# Exploring a nanobody's interface with a putative pre-16S rRNA nuclease

The target is a bacterial putative pre-16S rRNA nuclease.

Target sequence: MGRSLGIDLGSKRVGIALSDKSNIIASPFKTLSFKNHKDLLSQLGELINEFDVKTIVLGLPLNMNGIDSPQTKKIREFKSSLLKFNIPIIYEDERLSSVSAKKSMVIQNIKTGYNKPEIDMRAAAIILQQHLDKINN

Starting nanobody, numbered sequentially: EVQLVESGGGLVQPGRSLTLSCAASGFDVGLFVMGWYRQAPGKQRELVAAIVYGITRYADSVKGRFTISRDNAKNSIYLQMNSLRPEDTALYYCARKLFLFEDDGFTYWGQGTQVTVSS

Predicted starting complex, target first:
């Protein structure tokens, strides 16, 4: 099937996760720092090429009314920029209890020795894993 | 610098129990895919157990007998091995993995701890 790339989009940092080739387990991979949109896309293009990524999964934090927030509008605009890579892009809804609860547990679990970049890449892994669990039932 | 140090191996009789420990430094074990692997003489290294985000996976040959666990305060992972059999004899390695089922150059290995199950 090919690897999937999970993205937790932030304003100055982006958490990245990658799946195995069989799309079973999502692994935290790295957090990207970027100066601007073009720089971020360049870095993502390199990762997509290096790991032969076949699917991108984006977290989509809709508000509780199911309506876009300013953050979700930025994520939808970001998806448009990714279309140039010509690979499927899937939203993962972060409102639902599984993703949101797991992200909260990650933050609490690293409180004592926490490192902000590691939080971001683990959040990306949670988002990606939720997608993988759905497609694998 | 990432380091993984296994301990707890030894000679044990069949049917007995043994606990392996892996002390990690240079990273937080709770943030990465961690696993126990083993290599018997003349065989390929194989996955025994893995833990990620509190989800555990086991090789079929050890399900119900082995338990992987994590202690974030000690930055360590453990392998509780019960009902040991001669075929469990191997050098056991702790690993931090990027891809659980692949050998990919992003893996950090410990030096290993020998487990020998014999009368």

None of these binders has been made or tested, so every structure and binding effect is a prediction.

## Trial 1: Arg57Thr/Phe99Leu

In the starting binder, Arg57 of CDR2 rests against target Ile25, while Phe99 of CDR3 sits among target Arg3, Leu18, Ser19 and Phe51. Arg57Thr/Phe99Leu shrinks both side chains.

Predicted affinity is far lower, and the variant cannot be reliably placed on the target. Leucine may fill the ring's space poorly, but either change could be responsible. The starting design remains the current lead.

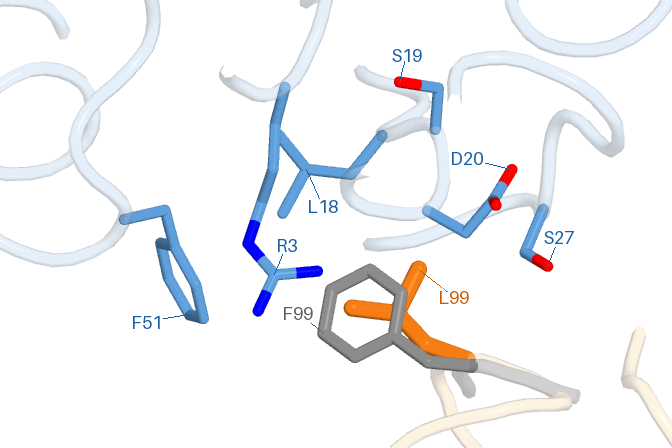
Phe99Leu, with the old side chain in gray, the new one in orange, and target residues including Arg3, Leu18 and Phe51 in blue. Each close-up shows one of several predicted models, with close polar atoms joined by dashes; a bond that most other predictions lack is treated as absent in the text.

## Trial 2: Leu31Phe/Ile55Arg

Leu31 in CDR1 touches target Ile110 and Glu118, whereas Ile55 in CDR2 has no consistent partner. Leu31Phe/Ile55Arg introduces a ring and a positive charge.

The pair is expected to enhance affinity, and both changes carry forward. Phe31 lies against target Val106 and Arg122, and Arg55 forms a salt bridge with target Asp133. Broader packing or charge pairing could explain the gain; this trial cannot separate them.

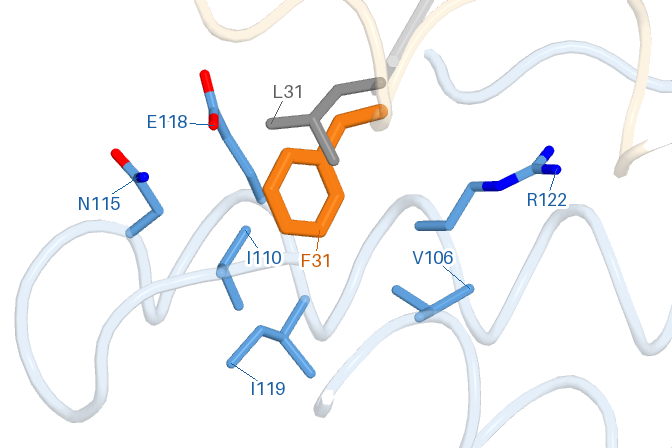
Leu31Phe beside target Val106, Ile110, Glu118 and Arg122.

## Trial 3: Phe106Tyr

Phe106 in CDR3 meets two target rings, Phe29 and Phe51. Phe106Tyr gives it a hydroxyl.

The predicted effect is positive, so Tyr106 joins the current lead. It keeps both aromatic contacts and adds a hydrogen bond to target Glu50. Tyrosine probably suits this spot because a carboxylate borders the hydrophobic patch.

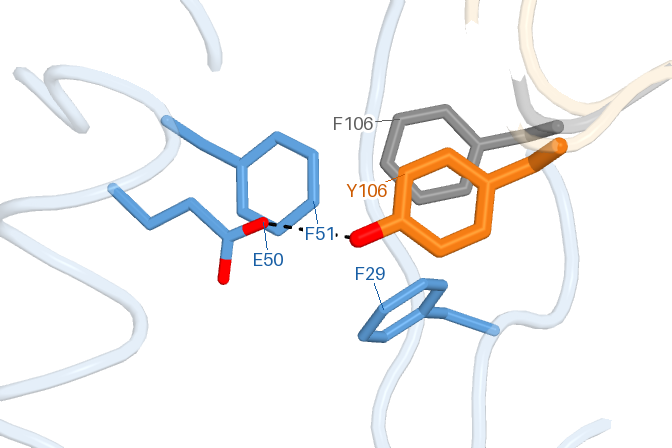
Phe106Tyr with target Phe29, Glu50 and Phe51.

## Trial 4: Phe27Leu

Phe27Leu removes a CDR1 ring that only grazes target Tyr114.

Predicted affinity is essentially unchanged, and the current lead keeps Phe27. Leu27 makes no lasting target contact. Elsewhere, shifts include a new hydrogen bond from binder Tyr53 to target Gln129 and a lost one from binder Glu102 to target Lys21. The ring seems to contribute little.

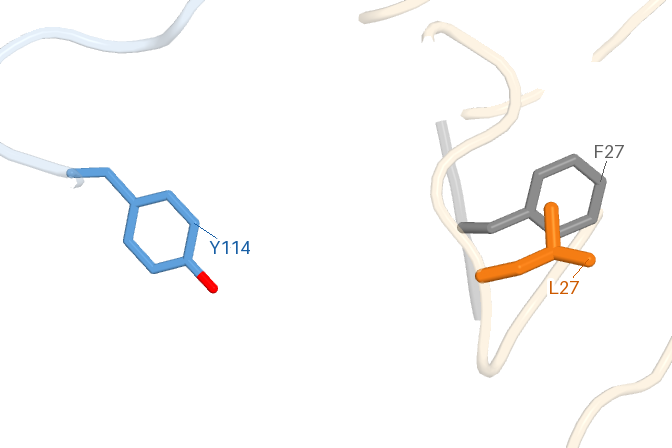
Phe27Leu near target Tyr114.

## Trial 5: Val33Pro

Val33 in CDR1 leans on target Ser27. Val33Pro substitutes a similarly sized residue with a constrained backbone.

This variant is superior by the score and becomes the current lead. Pro33 touches the same serine, so contacts do not explain the gain. Proline may help hold the loop in a suitable shape.

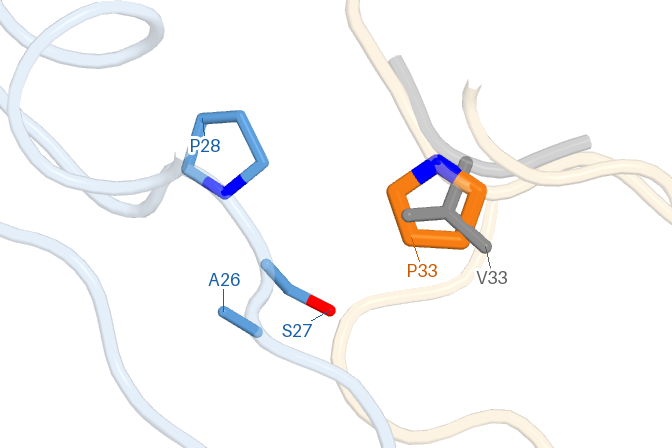
Val33Pro alongside target Ala26, Ser27 and Pro28.

## Trial 6: Leu98Gly

Leu98 in CDR3 hydrogen-bonds through its backbone to target Ser27 and nestles against target Phe29 and Phe51. Leu98Gly deletes its side chain.

The change is predicted to be very harmful and is dropped. No dependable binding arrangement emerges. Glycine likely sacrifices hydrophobic packing and may also loosen the loop.

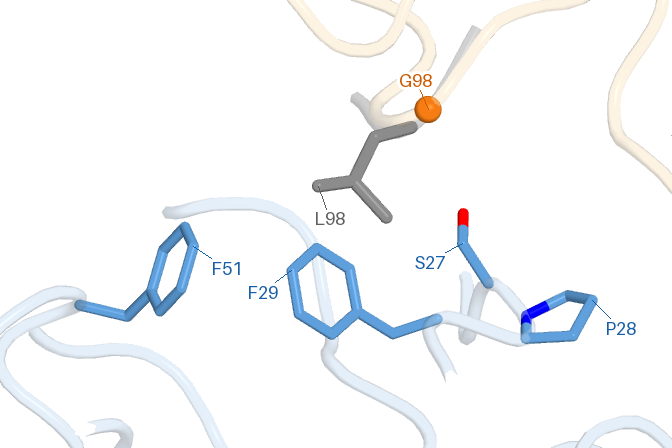
Leu98Gly with target Ser27, Phe29 and Phe51.

## Trial 7: Leu98Val

Leu98Val keeps a hydrophobic side chain where leucine meets target Phe29 and Phe51, but shortens it by one carbon.

Predicted affinity is much lower, so Leu98 stays. Valine retains the backbone bond to target Ser27 and the contact with Phe29, but misses Phe51. Together with the glycine result, this suggests that the position needs reach as well as hydrophobicity.

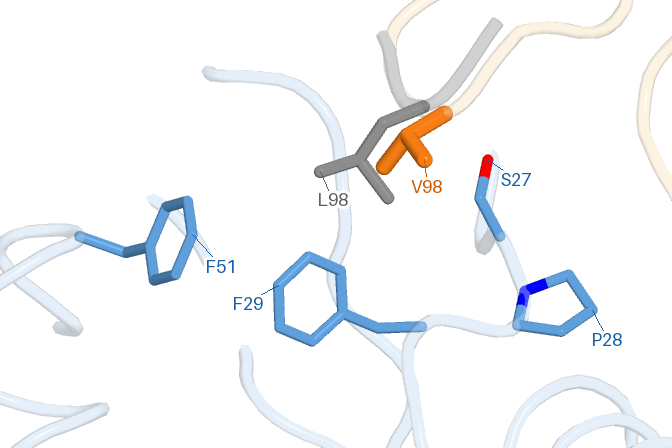
Leu98Val facing target Ser27, Phe29 and Phe51.

## Trial 8: Pro33Val/Tyr53Lys

Pro33Val/Tyr53Lys restores valine beside target Ser27 and replaces a CDR2 tyrosine that touches target Arg122 and hydrogen-bonds to the backbone of target Ala26.

The predicted effect is strongly negative, and neither change is kept. Val33 and Lys53 merely brush target Ser27 and Ala26, respectively, and binder Arg55 loses its salt bridge. Lysine may be unwelcome near the positive target Arg122, though undoing the proline probably costs something too.

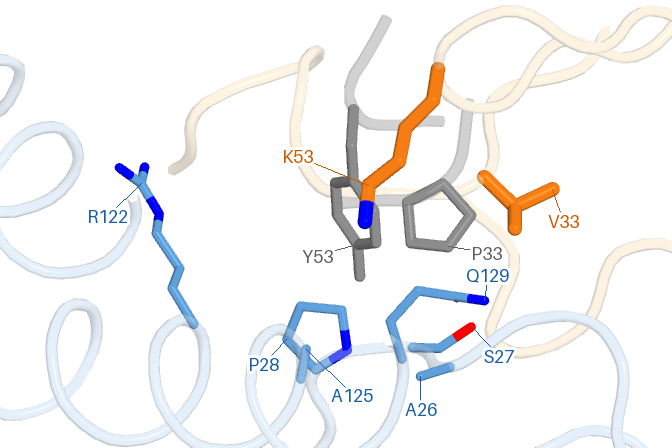
Pro33Val/Tyr53Lys with target Ala26, Ser27 and Arg122.

## Trial 9: Asp28Thr

Asp28 in CDR1 makes only glancing contact with target Ile110 and Glu118. Asp28Thr trades its negative charge for a neutral, polar side chain.

The change is predicted to be helpful and enters the current lead. Thr28 rests on target Tyr114 and hydrogen-bonds to Glu118 through both backbone and side chain. Binder Phe101 also picks up target Ile25. Replacing an acid near another acid with a hydrogen-bond donor plausibly turns repulsion into attraction.

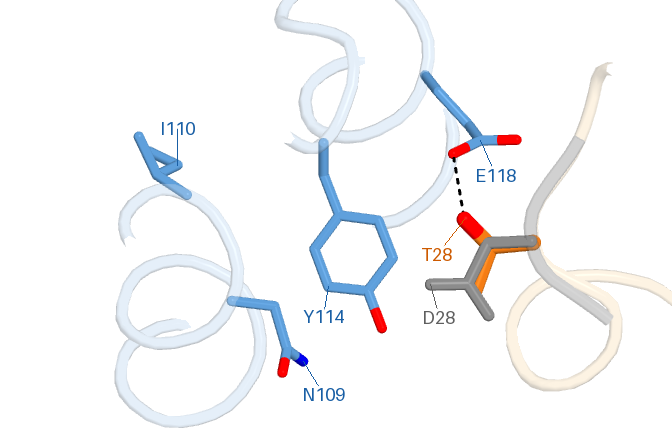
Asp28Thr beside target Ile110, Tyr114 and Glu118.

## Trial 10: Thr28Asn/Glu102Met

Thr28Asn/Glu102Met alters both the threonine bonded to target Glu118 and a CDR3 glutamate. That glutamate forms a salt bridge with target Arg3 and a hydrogen bond to the backbone of target Lys21, while lying near the like-charged target Asp20.

The pair is expected to reduce affinity sharply and is set aside. Its placement on the target is uncertain. Methionine cannot form the salt bridge and asparagine may fit less well than threonine, but their shares of the loss are unknown.

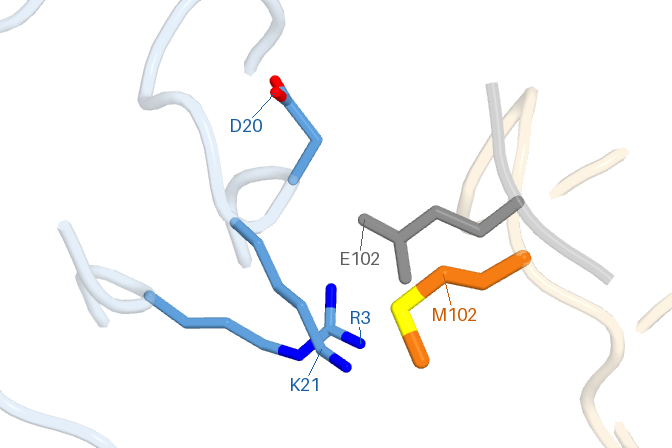
Glu102Met, overlaid on the earlier design's pose, with target Arg3, Asp20 and Lys21.

## Trial 11: Phe99Arg

Binder Phe99 is surrounded by target Arg3, Leu18, Ser19, Asp20 and Phe51. Phe99Arg puts a flexible, charged side chain there.

The variant is far inferior by the score, with no trustworthy bound structure, so Phe99 remains. Arginine probably loses the ring's packing and brings positive charge too near target Arg3. A need for the ring would also fit trial 1.

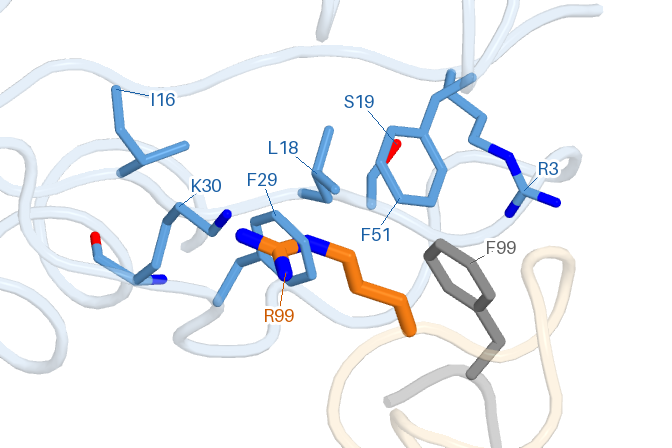
Phe99Arg, overlaid on the earlier design's pose, among target Arg3, Leu18, Ser19 and Phe51.

## Trial 12: Arg55Gln

Binder Arg55 pairs with target Asp133. Arg55Gln removes the charge while keeping a fairly long, polar side chain.

The change is predicted to be harmless, but offers no clear gain and is not adopted. Gln55 finds no regular partner. The salt bridge may be worth little, as is common when water competes for both charges.

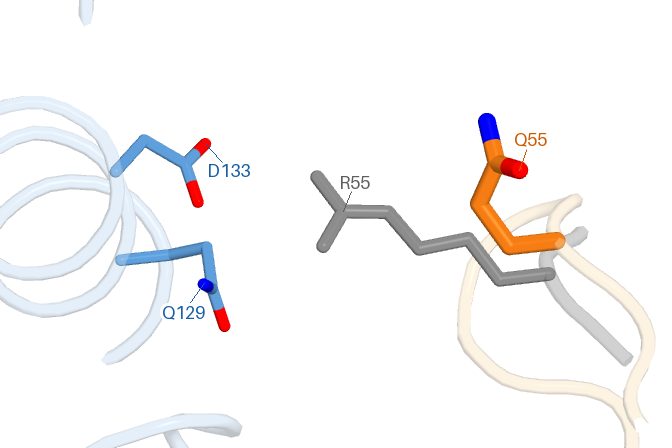
Arg55Gln near target Gln129 and Asp133.

## Trial 13: Phe31Arg/Glu102Arg

Binder Phe31 contacts target Val106, Glu118, Ile119 and Arg122, while binder Glu102 engages target Arg3 and Lys21. Phe31Arg/Glu102Arg makes both positions positive.

Predicted affinity is far lower, no convincing complex emerges, and the current lead stands. Each new arginine could be repelled by a target arginine, besides giving up ring packing or a salt bridge. Neither can be blamed alone.

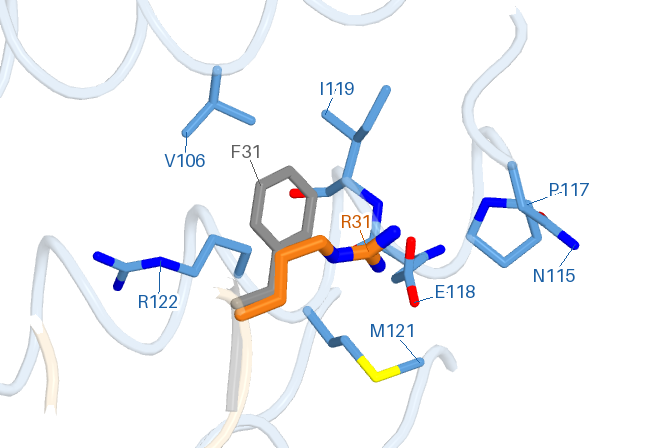
Phe31Arg, overlaid on the earlier design's pose, with target Val106, Glu118, Ile119 and Arg122.

## Trial 14: Glu102Tyr

Glu102Tyr changes only the binder glutamate that holds target Arg3 and Lys21, removing its charge from the vicinity of target Asp20.

The predicted effect is strongly negative, and Glu102 is retained. The variant's binding geometry is unresolved. The carboxylate's interactions seem to outweigh any repulsion from Asp20, although tyrosine's bulk could also hurt.

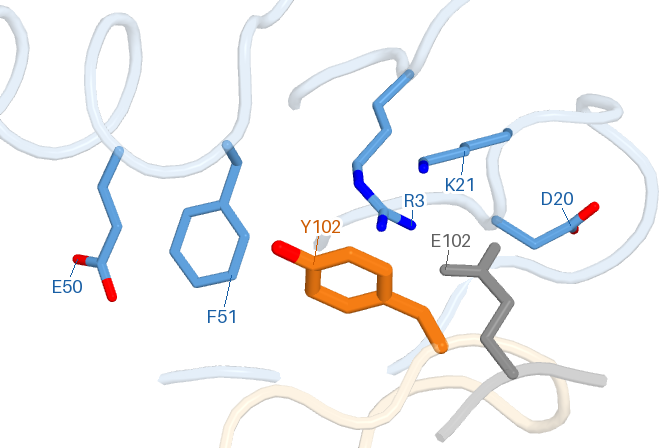
Glu102Tyr, overlaid on the earlier design's pose, beside target Arg3, Asp20 and Lys21.

## Trial 15: Arg55Ser

Arg55Ser swaps the binder's partner for target Asp133 for a small, neutral residue.

Predicted affinity is about the same, and the current lead keeps Arg55. Like glutamine, serine loses the salt bridge without replacing it. Both results suggest that Phe31 supplies the gain in trial 2, though a benefit from removing Ile55 cannot be excluded.

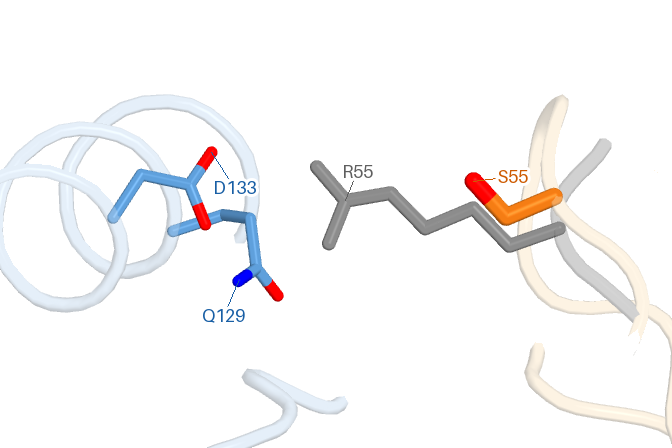
Arg55Ser with target Gln129 and Asp133.

## Trial 16: Phe32Tyr

Phe32 in CDR1 lies against target Pro28, Glu118 and Met121. Phe32Tyr adds a hydroxyl to its ring.

The predicted effect is roughly neutral, so Phe32 stays. Tyr32 preserves those contacts and hydrogen-bonds to target Glu118. That glutamate already has a partner in binder Thr28, and the extra bond may only repay the cost of displacing water.

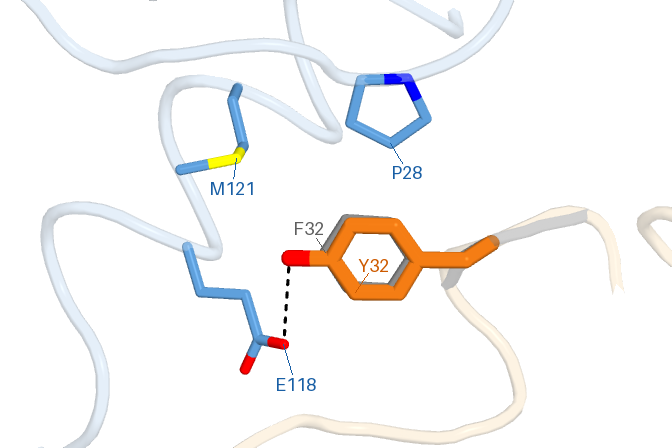
Phe32Tyr against target Pro28, Glu118 and Met121.

## What this target wants from a binder

The best design comes from trial 9 and carries Asp28Thr/Leu31Phe/Val33Pro/Ile55Arg/Phe106Tyr. Its predicted affinity is far higher than the starting design's, and its interface is modelled with confidence.

Final sequence: EVQLVESGGGLVQPGRSLTLSCAASGFTVGFFPMGWYRQAPGKQRELVAAIVYGRTRYADSVKGRFTISRDNAKNSIYLQMNSLRPEDTALYYCARKLFLFEDDGYTYWGQGTQVTVSS

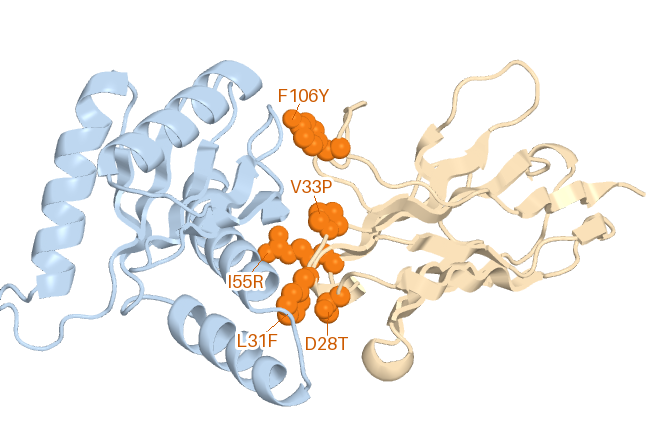
The whole final complex, with the target in pale blue, the binder in pale orange, and side chains that differ from the start as orange spheres.

In CDR3, the predictions favor substantial hydrophobic side chains against target Leu18, Phe29 and Phe51: leucine at 98, phenylalanine at 99, and a tyrosine at 106 that also reaches target Glu50. They also favor glutamate at 102, opposite target Arg3.

In CDR1, they favor threonine at 28 as a neutral donor to target Glu118, proline at 33, and probably an aromatic ring at 31. Phenylalanine and tyrosine serve about equally at 32. In CDR2, Tyr53 looks worth keeping, though it is never changed alone. Binder positions 27 and 55 tolerate the alternatives tried.

The predictions argue against shortening binder Leu98, replacing Glu102, or placing positive charges near target Arg3 and, less certainly, Arg122. They also caution against assuming that every added hydrogen bond or salt bridge helps.